A tryptophan in a loop of bacterial phosphoserine phosphatase sits amid the nonpolar side chains of the site considered here. The binder, an 82-residue minibinder, starts with its helices against the target's helices and a strand near its C terminus paired with the target's strands.

Target: MAGLDEAVLKQVYDERIRLTEGAEKLIETVHQAGWKVGLVSGGFTYFTSLLQKRLGLDFVAANTLEIVDGKLTGRVIGRIVDAQVKKALLIQKSKDWNIDLAASVALGDGANDLPMLETAGLGIAFHAKPKVRELAPYALSHGGLDRALYLLSCLEVEA

Starting binder: MEFKPNMTPEERREVFLKLLKEKFPGKKDLTDEDIVELLAFIFKNKKLGEKYFEELKKNVDARWFPPSPGLILLDFEEEENQ

The two are predicted to dock like this:
């Protein structure tokens, strides 16, 4: 990636970055109920910034690709969003918005999400591999993100 | 329509299906998508949602109810993002 024109990032966004099924419905629904919605990602801030504008997200965190004179340097700069950073951000945003941590919800698909999922009031493994699904407090493995409304409404679903 | 203490997940689903039939009387067969639409409607309607969840909490042994407002953090990655 070093030496590539930054315009490659727009092409990647247009061609490869897709919203998870049901994401817009879930976000719109909980926003209208007064909730805050954030995105924490091991991906890159170029993409999460575009998603933030598109979806009206209250918070985003991701890794930042260094761009100098319109070109990627091949370096990641700033804070690296790893498993412990994701957990710390959940706790920090709960405090920032004066929302009890017990009222927080987290969804993720990877082992690096487990600390965050275990810390949230409702942690949900979403289309996760079996090992991650088994370790997470809750799981959704069928349908889109909007199926999280079952768990938010205290209905259980098939894992 | 009645929620009762210690209902199983299947019993709670059946109560929601009865509620759906009351709200959408012309629809003969309800799918998971229809249930999601009803839940979204209830969740968005603050007065109905608050009343509904308060009644549910009284009658259902649920492990978690979100207070309002809540917080959601999402982590979803593209399969080809790496």

All structures and binding effects described here are computed, and none has been measured in the laboratory.

The first variant, P69K, replaces a loop proline resting on target G34. Predicted binding after this substitution improves, and it becomes the running best. The lysine only grazes target A33, G34, W35 and I99, but binder P67 now meets the tryptophan, target W35. A more flexible loop may settle better, although two other contacts are lost.

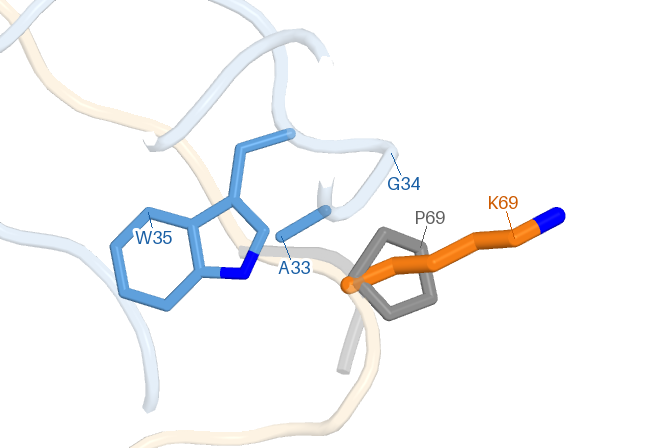
P69K beside target A33, G34 and W35, with the old side chain gray, the new one orange and target residues blue. Only one of the repeated predictions is pictured each time, with dashes for its possible hydrogen bonds; the text counts only contacts that most of the models share.

F76L shrinks a loop side chain that lies against target T20, L39 and L145. The computed verdict is neutral, so F76 stays. Leucine keeps only the L39 contact, suggesting that the ring's extra reach adds little.

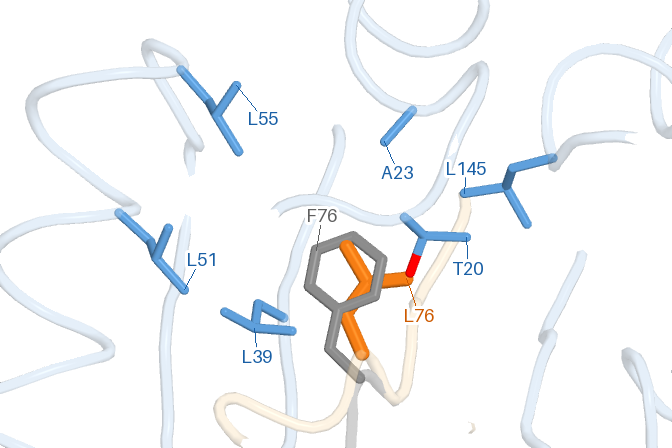
F76L among target T20, A23, L39 and L145.

E37D shortens a helix 2 acid that forms a salt bridge with target K25. Were the binder to take it on, essentially no change in binding would be expected. Aspartate preserves the bridge, so either length appears adequate, and E37 remains.

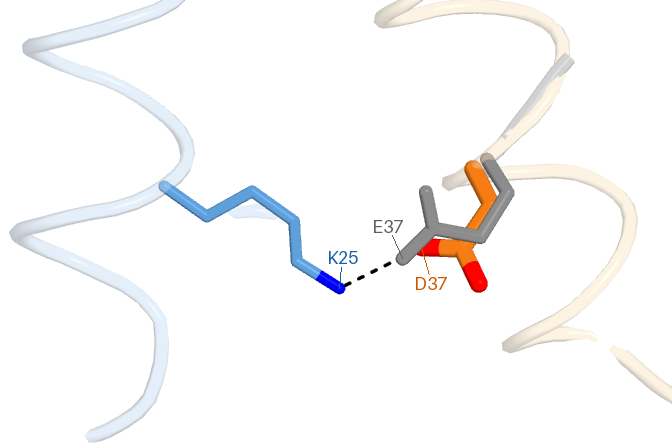
E37D next to target K25.

I72H alters a strand residue that touches target V30, W35 and V105 and makes backbone hydrogen bonds with K36 and G38. Predicted binding afterward is greatly reduced. Histidine loses the V30 contact and the G38 bond, and the binder shifts. A polar ring probably fits this greasy patch poorly.

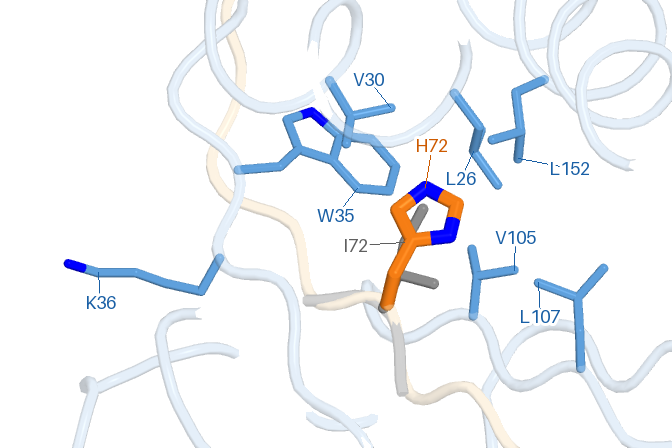
I72H among target V30, W35, K36 and V105.

I72D puts an acid in place of the same well-packed isoleucine. The modelled verdict is unfavorable. Aspartate finds no stable contact, and the binder moves, losing the hydrogen bonds from its D32 to target Y150. The likely cause is the cost of burying a charge among nonpolar groups.

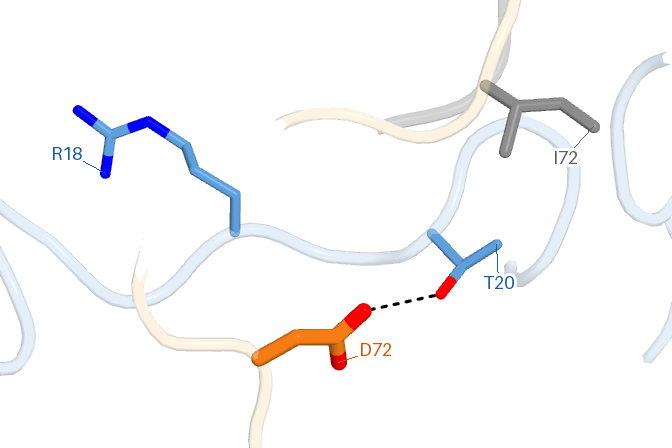
I72D with target R18 and T20, the old binder superimposed on the new pose.

E78K reverses the charge of a tail residue lying against target I17. With it, binding would be expected to stay about level. Lysine has no lasting partner, which suggests that the I17 contact is dispensable. The running best stands.

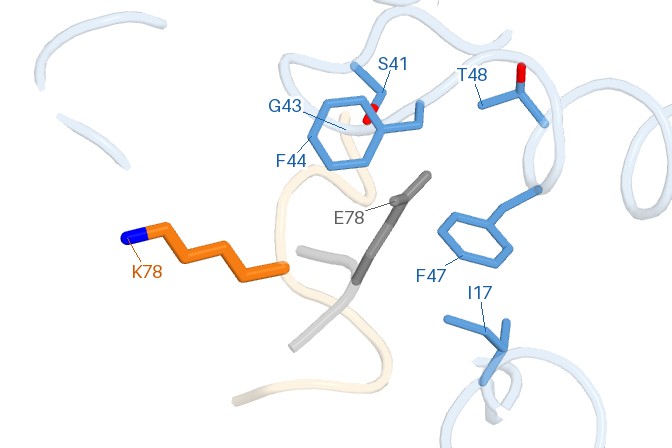
E78K near target I17, S41 and F44.

E77D/E78Q changes that same residue and its neighbor, an acid close to the like charge of target D109. Predicted binding after the pair is about unchanged, and neither is kept. Binder D77 brushes target I17, S41 and L51, and Q78 brushes target G43, contacts probably too light to matter.

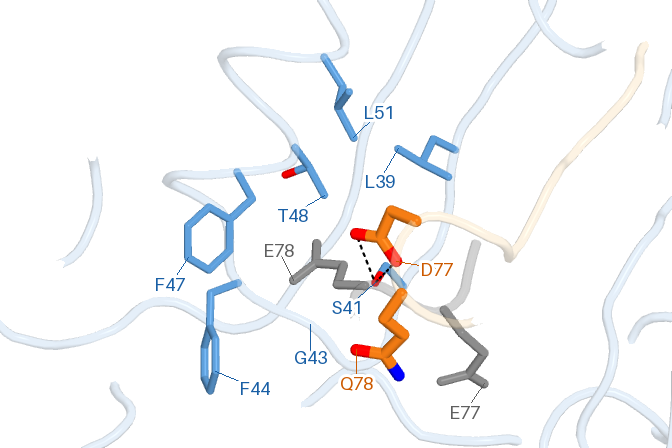
E77D/E78Q near target S41, G43 and L51.

L39M/A62V/L73F spans three regions. In helix 2, L39 nestles among target L149, Y150, S153 and L155, while loop residue A62 has no regular partner and strand residue L73 meets target G38, L90 and M116. The computed verdict is unfavorable. F73 reaches more target residues, but M39 merely skims target C154 and the pose changes. Lost helix packing may be responsible, though the substitutions are not tested separately.

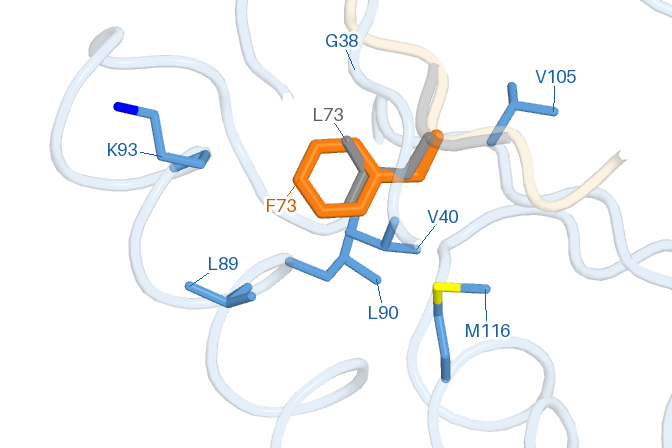
L73F among target G38, V40, L90 and M116.

F16W/Y52F/L71V alters a helix 1 contact with target L155, a faint helix 3 contact with target S153, and a strand leucine surrounded by target K36, K93, S94, W97, I99 and S104. Adopting all three would bring a large predicted loss of binding. The binder can no longer be placed reliably, so there are no new contacts to explain why.

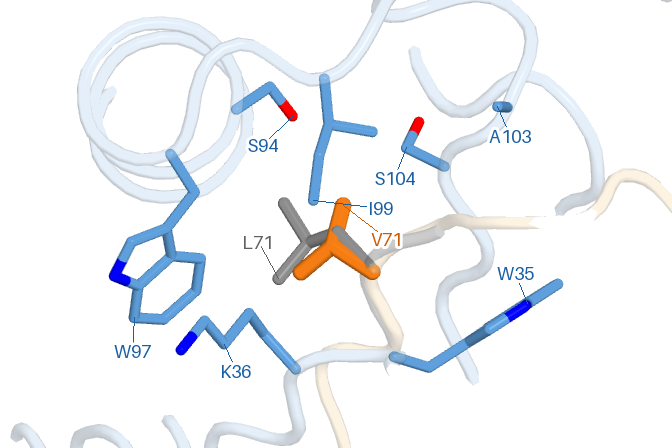
L71V with target K36, S94, W97 and I99.

E80K reverses a tail charge at the fringe of target R16 and R18. Modelled binding afterward is much the same, and E80 stays. Lysine still grazes target R16, presumably too loosely for its charge to count.

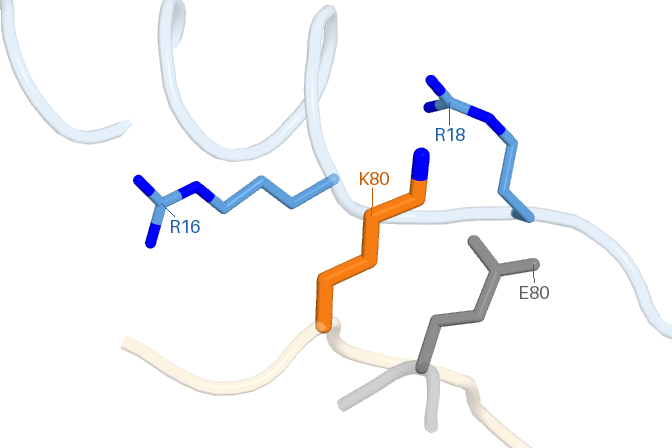
E80K beside target R16 and R18.

R13E/P67A replaces a helix 1 arginine that skims target L155 and a loop proline that rests on target W35 and A103, its backbone hydrogen-bonded to W35. The predicted verdict is strongly unfavorable. No dependable arrangement of the complex emerges. The charge reversal, the loss of the proline ring, or both could be the cause.

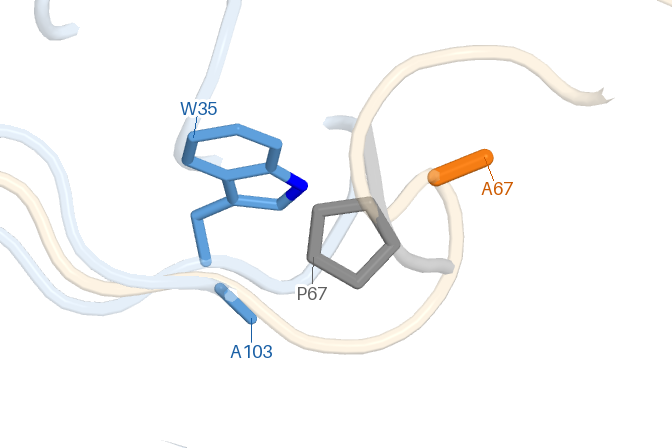
P67A with target W35 and A103.

P9Q/I72D removes a helix 1 proline touching target E156, along with the isoleucine among target V30, W35 and V105. Were the binder to take on both, a large loss of binding would be expected. Its placement becomes uncertain. I72D is already unfavorable alone, and P9Q may compound the damage.

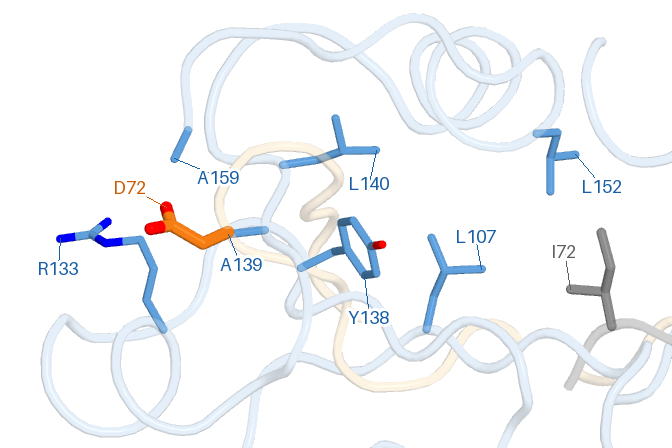
I72D with target L107, Y138 and L152, the variant superimposed on the earlier design's pose.

K44N/Y52F/D75N changes a loop lysine against target T29 and Q32, the tyrosine near target S153, and a loop acid that bridges to target K86 but lies close to target D109 and D113. Predicted binding after these substitutions is reduced. N75 trades its salt bridge for a hydrogen bond to target D113, F52 meets target V157, and N44 loses contact as the binder shifts. The losses may outweigh the relief of repulsion, but no single cause is isolated.

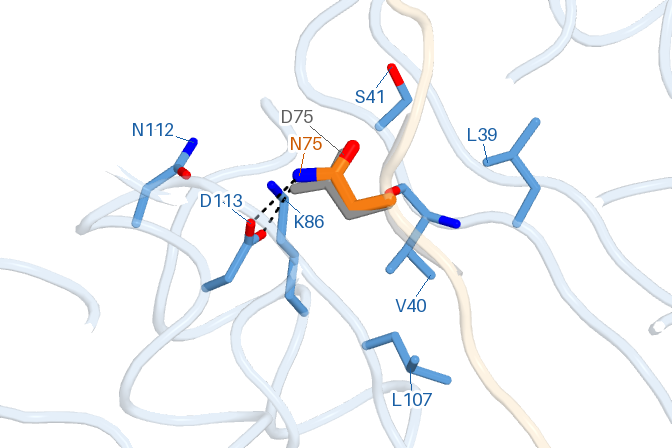
D75N among target V40, K86, L107 and D113.

L17F/R63K/F65L changes a helix 1 leucine with no stable target contact, a loop arginine grazing target Y138, and a loop phenylalanine on target C154. The computed verdict is favorable, and all three join P69K in the running best. The binder repositions, with F17 on target G121 and L122, L65 among target T29, V30, A33, L149 and L152, and K63 free. The two new nonpolar anchors plausibly explain the gain, though the credit belongs to the set.

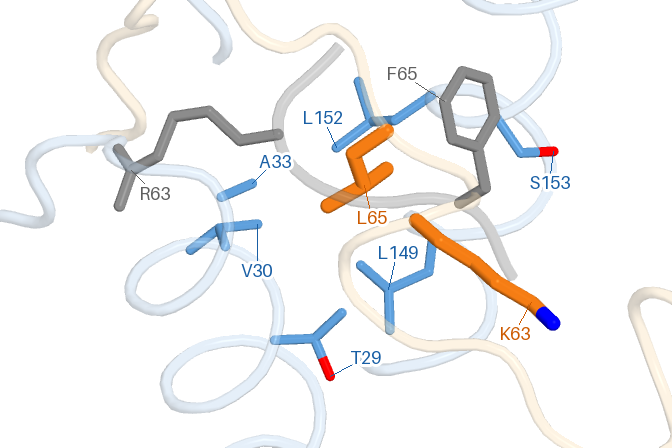
R63K/F65L with target T29, V30, A33 and L152, the old binder superimposed on the new pose.

E14K/G70I replaces a helix 1 acid lacking a target partner and a strand glycine whose backbone pairs with target K36. Predicted binding after the pair improves, and both enter the running best. K14 makes no lasting contact and I70 only brushes target W35 and nearby residues, so direct contacts explain little. The benefit may be indirect, since binder R12 now engages target E156 and E158 instead of the backbone of L155 and V157.

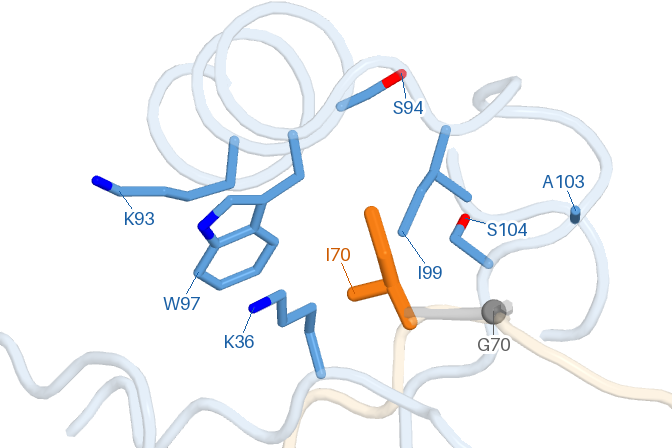
G70I near target K36, I99 and A103.

L71Q/L73F changes two strand leucines that now sit loosely, the first by target K36 and V105, the second by target G38, L39, V40 and L107. The modelled verdict is unfavorable. Q71 hydrogen-bonds to the backbone of target L90 and S94, and F73 packs widely, including against target F59 and W97. However, binder R12 lets go of target E156, and R13 of target A103, so a tighter strand may come at the expense of helix 1.

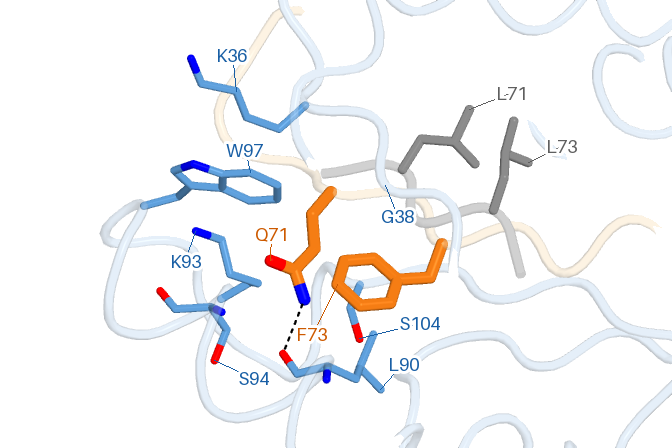
L71Q/L73F with target L90, S94 and W97, the old binder superimposed on the new pose.

P67Q/I70W/I72L replaces three lightly engaged residues: the proline by target A33 and E156, I70 around target W35, and I72 by target G38, V105 and L107. Taking them on would leave predicted binding about the same, so they are not kept. Q67 meets target A33, while W70 and L72 both lie against target W35 and V105 and regain backbone pairing. Losses elsewhere, including binder F3 against target A159, may cancel these gains.

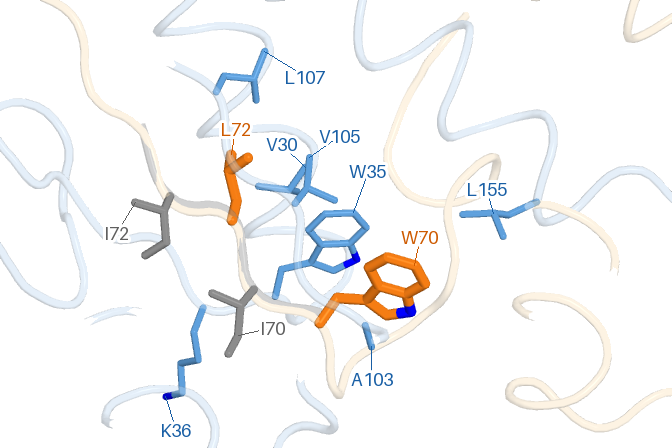
I70W/I72L among target W35, K36, A103 and V105.

The best design overall carries E14K/L17F/R63K/F65L/P69K/G70I. It is predicted to bind far better than the start, with a confidently modelled interface.

Final binder: MEFKPNMTPEERRKVFFKLLKEKFPGKKDLTDEDIVELLAFIFKNKKLGEKYFEELKKNVDAKWLPPSKILILLDFEEEENQ

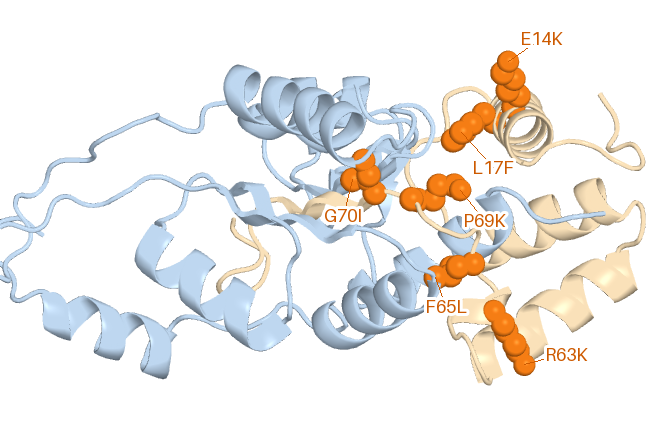
The whole final complex, with the target pale blue, the binder pale orange and side chains that differ from the start as orange spheres.

The predictions favor a binder that covers the target's nonpolar patches at several points. Aromatic F16 and F17 lie on target C154, L155 and L122, aliphatic L65 fits between target V30 and L152, and P66 rests on target W35. Binder I35, F53 and L56 gather around target Y150. Complementary charges complete the interface, with binder R12 and R13 pairing with target E158 and E156, and binder D29 and D32 with target R133 and R147. Most of these roles are read from the model and not tested singly.

The predictions disfavor histidine or aspartate at binder position 72, where an aliphatic side chain is the safer choice. Combinations that replace L39 or L71, reverse the charge of R13, or put phenylalanine at 73 also fare poorly, whereas positions 76, 77, 78 and 80 tolerate the substitutions tried. Extra strand contacts bring no predicted gain in the variants that give up contacts elsewhere, so the favored binder keeps its helices and loops firmly seated.